# A nanobody on the helical face of an OmpA family protein

The surface covered by this nanobody belongs to an OmpA family protein from a Nitrospinota bacterium. A helix bearing glutamates, arginines and aliphatic side chains runs through the site, bordered by a second helical segment, a short stretch of strand and several loops. All three of the binder's complementarity-determining regions (CDRs) reach this surface.

Target sequence: MTVAGNNIIKQVFELLHQFNYDVKIEGHTDNAPIRTERFPSNWELSAARAAEVARELVEAGFPPTQLSIEGFAQYRPKVPNDSPQARATNRRIEIVYQRGSVRKHMVDVLRRNNR

Starting binder sequence: EVQLLESGGGLVQAGDSLRLSCAASGRTFFIFLVGWFRQAPGKEREFVAAITWLSGRTYYADSVKGRFTISRDNAKNTVYLQMNSLKPEDTAIYYCAANGAFTPEEVFREDTYDYWGQGTQVTVSS

A model of the two together, with the target as the first chain:
Amino acid sequence: MTVAGNNIIKQVFELLHQFNYDVKIEGHTDNAPIRTERFPSNWELSAARAAEVARELVEAGFPPTQLSIEGFAQYRPKVPNDSPQARATNRRIEIVYQRGSVRKHMVDVLRRNNR
Amino acid sequence: EVQLLESGGGLVQAGDSLRLSCAASGRTFFIFLVGWFRQAPGKEREFVAAITWLSGRTYYADSVKGRFTISRDNAKNTVYLQMNSLKPEDTAIYYCAANGAFTPEEVFREDTYDYWGQGTQVTVSS
Repeated sequence: MTVAGNNIIKQVFELLHQFNYDVKIEGHTDNAPIRTERFPSNWELSAARAAEVARELVEAGFPPTQLSIEGFAQYRPKVPNDSPQARATNRRIEIVYQRGSVRKHMVDVLRRNNR
Repeated sequence: EVQLLESGGGLVQAGDSLRLSCAASGRTFFIFLVGWFRQAPGKEREFVAAITWLSGRTYYADSVKGRFTISRDNAKNTVYLQMNSLKPEDTAIYYCAANGAFTPEEVFREDTYDYWGQGTQVTVSS
């Protein structure tokens, strides 16, 4: 499916802000080991990749009070790490959004979970 | 499946300018970094420039700083490389590349980029 607009991601985040969604940015790596001074493991790398997207969003105008990040290292692959293409698929950012700020709407969260 | 299509290459004289385009199509929603690499005959492919999709932050190889400008048009899903003051040593196949996850340290490495175009030839005669 071809996305016509260049700003679709910005438009999506503007809507999420307008409706008071919190946004969680999840970072992932492939299974290649890393050990550098800055990134001793894929834990640090995945968290840093998520942080970079968060920084990009704040620079683009998304409110930082509605952002959070998580790093999952190599342990949540989308596909087995069996080829260069599979590893590329696993090196990714996932964006999760949640209606109703946790700090304001614990009742709303409990109501969703009572189903 | 992200597809990248380069255009704008050609033959020019030293000192001339040329503008390359990279049009992105397909599942582009989570592409956050677009860059240009080049490969001269008999050489390894090398980083040229990159731009971030959301904020427009730019990165340049030292060899092109001040001469090349990378920009984006998010309405057209297109990234541009304006190449000014071209030199014979800029002669290469120029490749557009993209990925969805990066850190600033990773921007310069070709193995960071998951999607590649077919390349466009730039030839600069003396």

All structures and binding effects described here come from computation, not measurement. Residues are numbered sequentially along each chain, without an antibody numbering scheme. Each design is built from, and compared with, the parent sequence, meaning the best binder up to that point.

## CDR1 and its neighbors along the strand

The first design changes binder Phe30 to Glu and Leu54 to Asn. Predicted recognition of the target is far poorer than in the parent sequence, which is retained. Phe30 originally rests against target Ile95, and Leu54, in CDR2, against target Glu56 and Leu57. The variant cannot be placed reliably. Polar groups probably suit these largely nonpolar contacts badly, although the two effects cannot be separated.

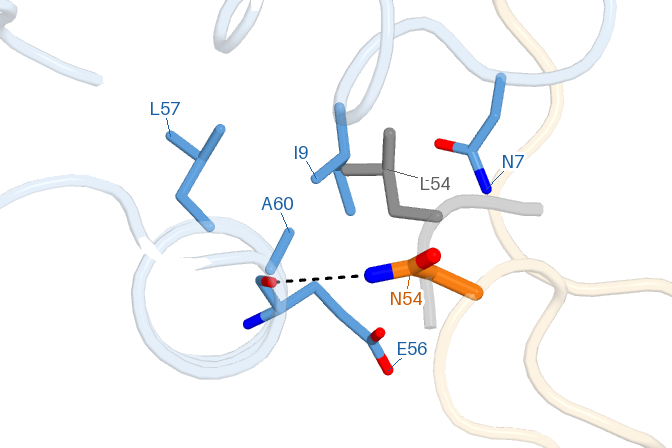
Leu54 to Asn, with the old side chain gray, the new one orange, and target residues including Glu56 and Leu57 blue. Each close-up shows one of several predicted models, with close polar atoms joined by dashes; a bond that most other predictions lack is treated as absent in the text.

Given Phe30 to Leu and Phe32 to Leu, predicted binding stays about level. Binder position 30 loses its contact with target Ile95, while position 32 releases target Val53 but keeps Ile93. Neither aromatic ring appears essential when a smaller hydrophobic group replaces it. The parent sequence stands.

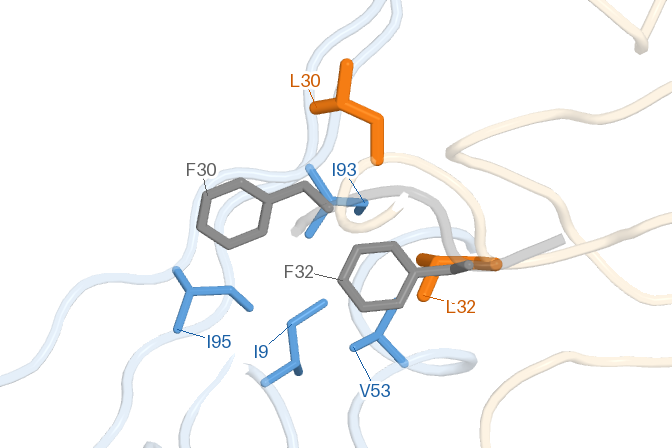
Phe30 to Leu and Phe32 to Leu beside target Ile9, Val53, Ile93 and Ile95.

In terms of computed binding, Phe32 to Leu with Phe102 to Tyr is an improvement, and both mutations are carried forward. Leu32 again touches only target Ile93. Tyr102, in CDR3, preserves the contact with target Glu52 and adds a hydrogen bond to Glu56. Elsewhere, binder Phe29 leaves target Ile9, and binder Arg57 loses its salt bridge to target Glu56. The new hydrogen bond may offset these losses, but neither mutation can be credited alone.

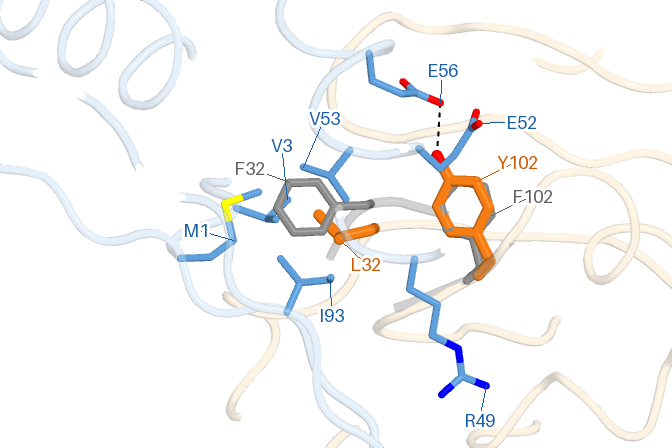
Phe32 to Leu and Phe102 to Tyr with target Glu52, Val53, Glu56 and Ile93.

## The ends of CDR3 near target Arg91

When Gly100 to Gln and Asp114 to Glu are modeled, the complex is destabilized, and neither is kept. Gln100, like the glycine, only grazes target Arg92 and Ile93. Glu114 still meets target Ala88 but lacks the aspartate's salt bridge to Arg91, suggesting that an extra methylene misplaces the charge. Binder Leu32 also loses target Ile93. Contacts gained by binder Phe29 and Trp53, with target Ile9 and Asn6 respectively, apparently do not compensate.

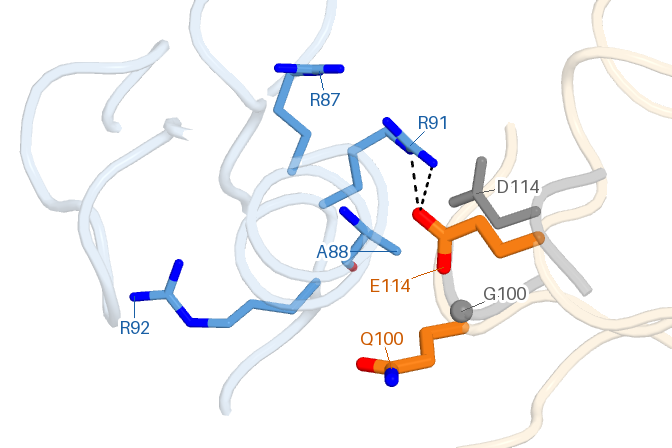
Asp114 to Glu and Gly100 to Gln near target Ala88, Arg91 and Arg92.

Ile31 to Leu and Gly100 to Ser on the binder leave predicted binding essentially flat, so the parent sequence remains. Neither residue at position 31 engages the target steadily. Ser100 gains a hydrogen bond to the backbone of target Arg91, but such a bond may do little more than replace one made with water.

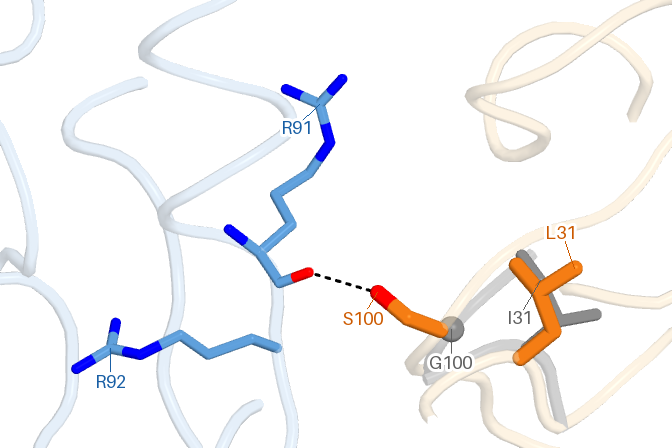
Gly100 to Ser and Ile31 to Leu, shown with target Arg91 and Arg92.

## CDR2 and CDR3 along the central helix

In the variant with Phe30 to Val and Leu54 to Tyr, the binder's predicted hold is weaker, and the pair is set aside. Phe30 only brushes target Met1 in the parent sequence, and Val30 has no lasting partner. Tyr54 gives up target Glu56 and Leu57 for Asn6 and Ile9 as the binder shifts. The ring may be too large for the place that leucine occupies.

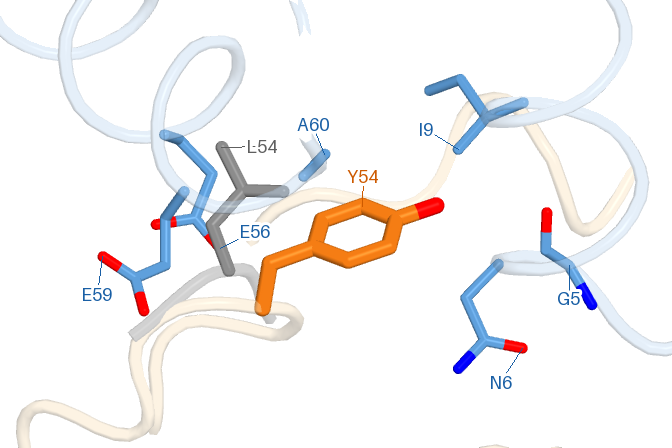
Leu54 to Tyr near target Asn6, Ile9 and Glu56, with the earlier binder superimposed on the new pose.

With Leu54 to Ile and Tyr102 back to Phe, predicted recognition improves, and this design becomes the parent sequence. Ile54 keeps the contacts with target Glu56 and Leu57. Phe102 stays against target Glu52 but cannot hydrogen-bond to Glu56, so that bond seems dispensable. The contacts do not explain the gain, though the branching of isoleucine may fit the helix surface better.

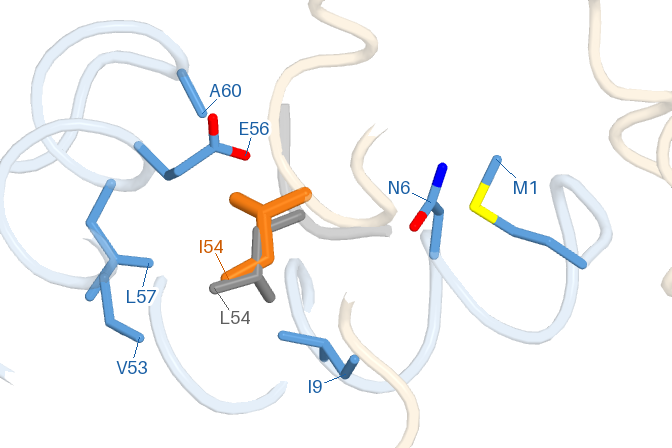
Leu54 to Ile among target Ile9, Val53, Glu56, Leu57 and Ala60.

Given Phe29 to Asn and Thr103 to Arg, expected binding drops sharply, and neither mutation is retained. In the parent sequence, Phe29 lies against target Ile9, and Thr103 nestles among target Phe39, Ala48 and Arg49. No dependable arrangement emerges for the variant. Asparagine would remove nonpolar surface, while arginine would bring bulk and positive charge next to target Arg49. Either could be responsible.

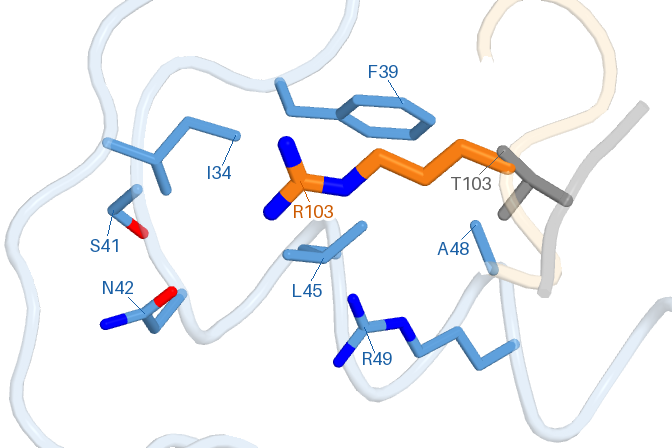
Thr103 to Arg, overlaid on the parent pose near target Phe39, Ala48 and Arg49.

For predicted binding, Trp53 to Leu with Ser55 to Ala is a step forward, and both enter the parent sequence. Binder position 53 only skims target Ile9 before and after. Ala55 gives up the serine's side-chain hydrogen bond to target Glu56, but keeps the backbone hydrogen bond and still lies against Glu56 and Glu59. The binder shifts, and its Arg57 settles against target Glu59. Smaller side chains may let CDR2 seat more closely, though their separate contributions are unknown.

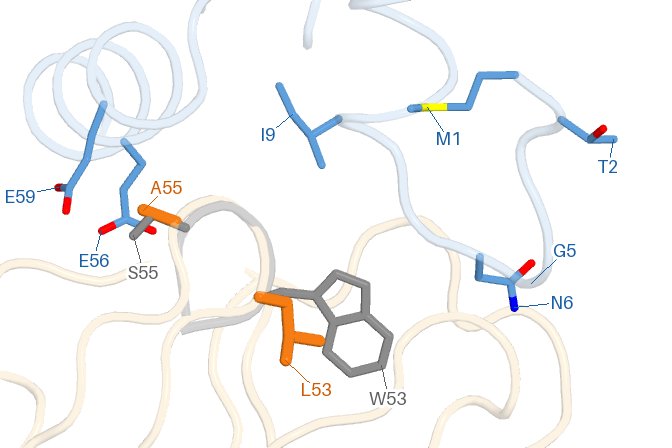
Ser55 to Ala and Trp53 to Leu with target Asn6, Ile9, Glu56 and Glu59.

## CDR1 positions 30 and 31

When Phe30 to Thr and Ile31 to Met are modeled, the complex is practically unaffected, and the parent sequence is kept. Neither original residue has a steady target partner at this stage. Thr30 finds none either, and Met31 just reaches target Ile9. These positions seem to lie at the margin of the interface.

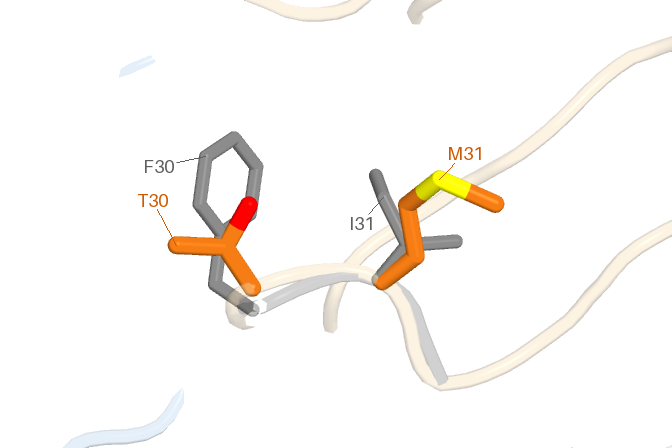
Ile31 to Met and Phe30 to Thr, with no target residue near enough to be drawn.

## The helix glutamates and adjoining nonpolar surface

Ile54 to Asn and Arg57 to Lys send predicted binding far down, and both are discarded. In the parent sequence, Ile54 contacts target Ile9, Glu56 and Leu57. Binder Arg57 forms salt bridges with target Glu52, Glu56 and Glu59, despite the like charge of target Arg55 nearby. The variant has no trustworthy placement. Lysine preserves the charge but lacks the broad guanidinium group that can span several carboxylates. However, Asn54 also appears in an earlier design that fares badly, so lysine cannot be singled out.

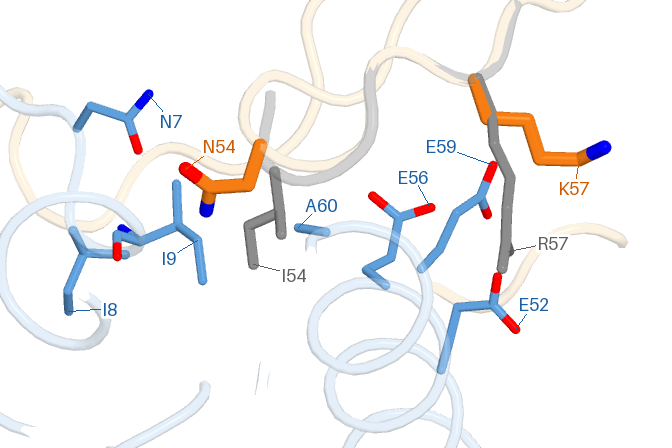
Ile54 to Asn and Arg57 to Lys, overlaid on the parent pose near target Ile9, Glu52, Glu56 and Glu59.

In the variant with Thr52 to Ser and Pro104 to Val, the computed hold on the target is about the same, and the parent sequence stays. Ser52 loses the threonine's packing against target Glu56 but preserves the hydrogen bond. Val104 meets target Glu52 more lightly than proline does. The hydroxyl may therefore be the more useful part of binder Thr52.

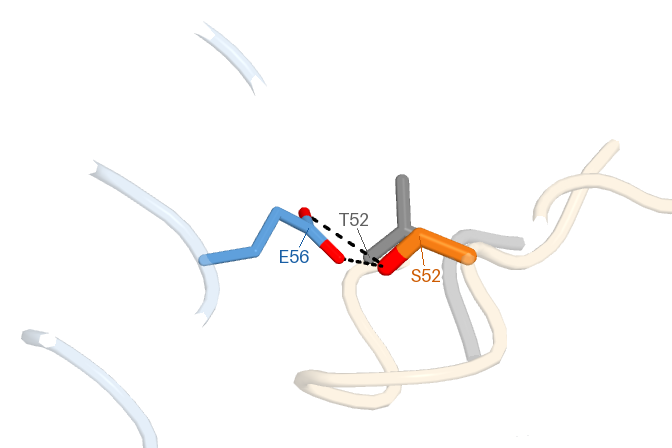
Thr52 to Ser beside target Glu56.

With Leu32 to Asp and Arg57 to Ser, predicted recognition is much poorer, and the design is dropped. Its position on the target is too uncertain to assign new contacts. Aspartate would put a charge where leucine meets target Ile93, and serine has neither the reach nor the charge to bridge target Glu52, Glu56 and Glu59. Both mismatches plausibly contribute.

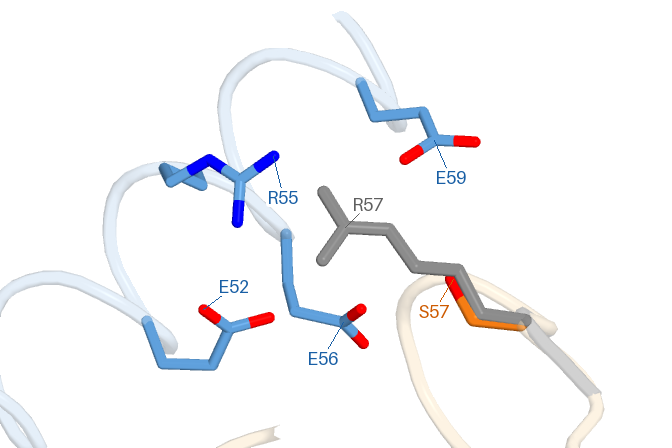
Arg57 to Ser, overlaid on the parent pose with target Glu52, Arg55, Glu56 and Glu59.

Given Leu32 to Phe and Ile54 to Leu, both returns to starting residues, predicted binding falls. Phe32 reaches target Ile9 and Val53 as well as Ile93, while Leu54 keeps target Glu56 and Leu57 but loses Ile9. The binder shifts, losing the packing of its Arg57 against target Glu59 and of its Phe102 against target Glu56. The larger ring may gain local contact at the expense of fit along the helix. Leu32 and Ile54 are retained.

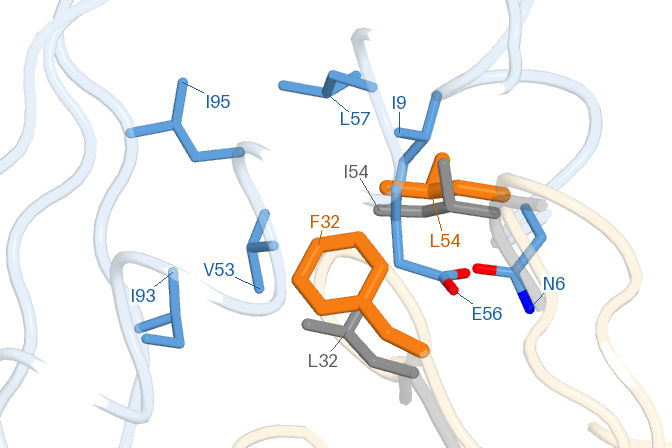
Ile54 to Leu and Leu32 to Phe among target Ile9, Val53, Glu56, Leu57 and Ile93.

In terms of computed binding, Arg57 to Tyr with Gly100 to Tyr is a large step backward, and neither is adopted. Tyr57 lies against target Glu56 and Glu59 but forms no salt bridges, and Tyr100, like glycine, scarcely meets target Ile93. In the shifted complex, binder Phe30 gains target Ile9 while binder Phe102 loses target Glu56. Lost charge pairing is a likely cause, although bulk at position 100 may also matter.

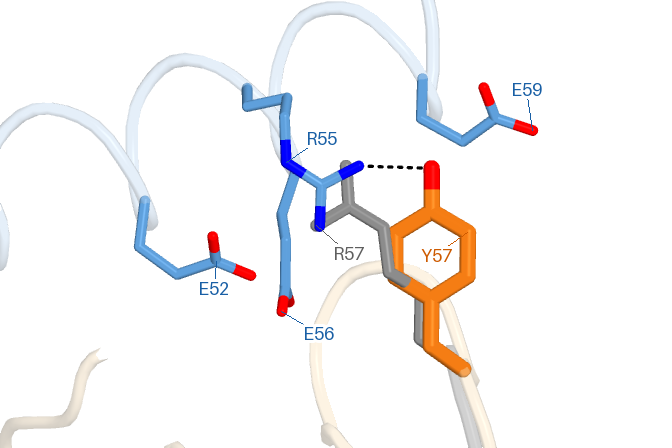
Arg57 to Tyr with target Glu52, Arg55, Glu56 and Glu59.

## The surface around target Arg49

When Thr28 to Gln and Glu106 to Arg are modeled, the complex is strongly destabilized, and the parent sequence stands. Thr28 makes only glancing contact with target Asn6, whereas Glu106 forms a salt bridge with target Arg49. The variant yields no reliable structure of the complex. Charge reversal is the likelier explanation, since it would turn attraction into repulsion.

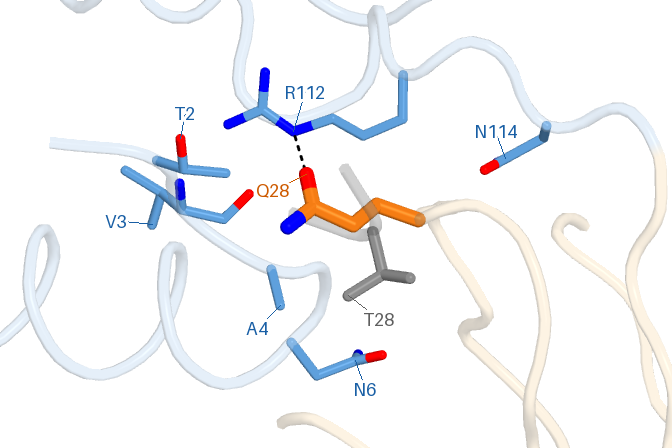
Thr28 to Gln, overlaid on the parent pose near target Thr2, Val3, Ala4 and Asn6.

Gly100 to Thr and Thr103 to Asn put expected binding far below that of the parent sequence, and neither is kept. Gly100 lies just within reach of target Ile93, and Thr103 fits against target Phe39, Ala48 and Arg49. Where the variant sits is uncertain. Asparagine lacks the threonine methyl group that may suit this partly nonpolar niche, and a branched residue at position 100 could also distort CDR3.

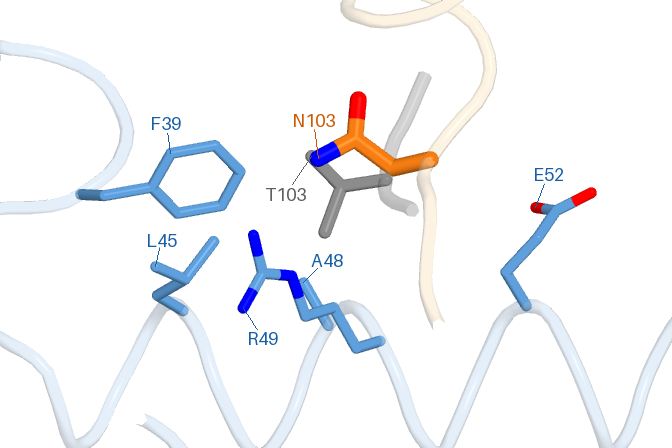
Thr103 to Asn, overlaid on the parent pose near target Phe39, Leu45, Ala48 and Arg49.

## The interface as a whole

The best design carries Phe32 to Leu, Trp53 to Leu, Leu54 to Ile and Ser55 to Ala. It is predicted to bind far better than the starting nanobody, with moderate confidence in the modeled interface.

Final binder sequence: EVQLLESGGGLVQAGDSLRLSCAASGRTFFILLVGWFRQAPGKEREFVAAITLIAGRTYYADSVKGRFTISRDNAKNTVYLQMNSLKPEDTAIYYCAANGAFTPEEVFREDTYDYWGQGTQVTVSS

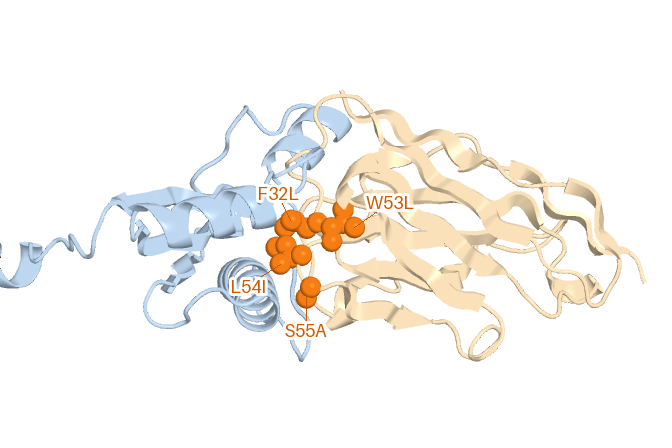
The final complex, with the target pale blue, the binder pale orange, and side chains that differ from the start as orange spheres.

The predictions favor a binder that complements the charges of the central helix. Binder Arg57 pairs with target Glu52, Glu56 and Glu59, while the hydroxyl of binder Thr52 and the backbone at position 55 hydrogen-bond to target Glu56. Binder Glu105, Glu106 and Asp114 answer target Arg38, Arg49 and Arg91, respectively.

Around these polar contacts, the predictions favor nonpolar side chains of modest size: binder Leu32 against target Ile93, and binder Ile54 against target Ile9, Glu56 and Leu57, flanked in CDR2 by Leu53 and Ala55. In CDR3, they favor an aromatic ring at position 102 over target Glu52 and Glu56, and a compact threonine at 103 beside target Phe39 and Ala48. Binder positions 30, 31 and 104 appear more permissive.

Because the mutations come in pairs, individual preferences remain inferences. The models nevertheless argue against replacing binder Arg57 or Thr103, reversing the charge at 106, lengthening Asp114, placing a charge at 32 or asparagine or tyrosine at 54, and going larger than serine at 100. On this surface, an added hydrogen bond or a larger ring seems to matter less than keeping the charges paired and the loops well seated.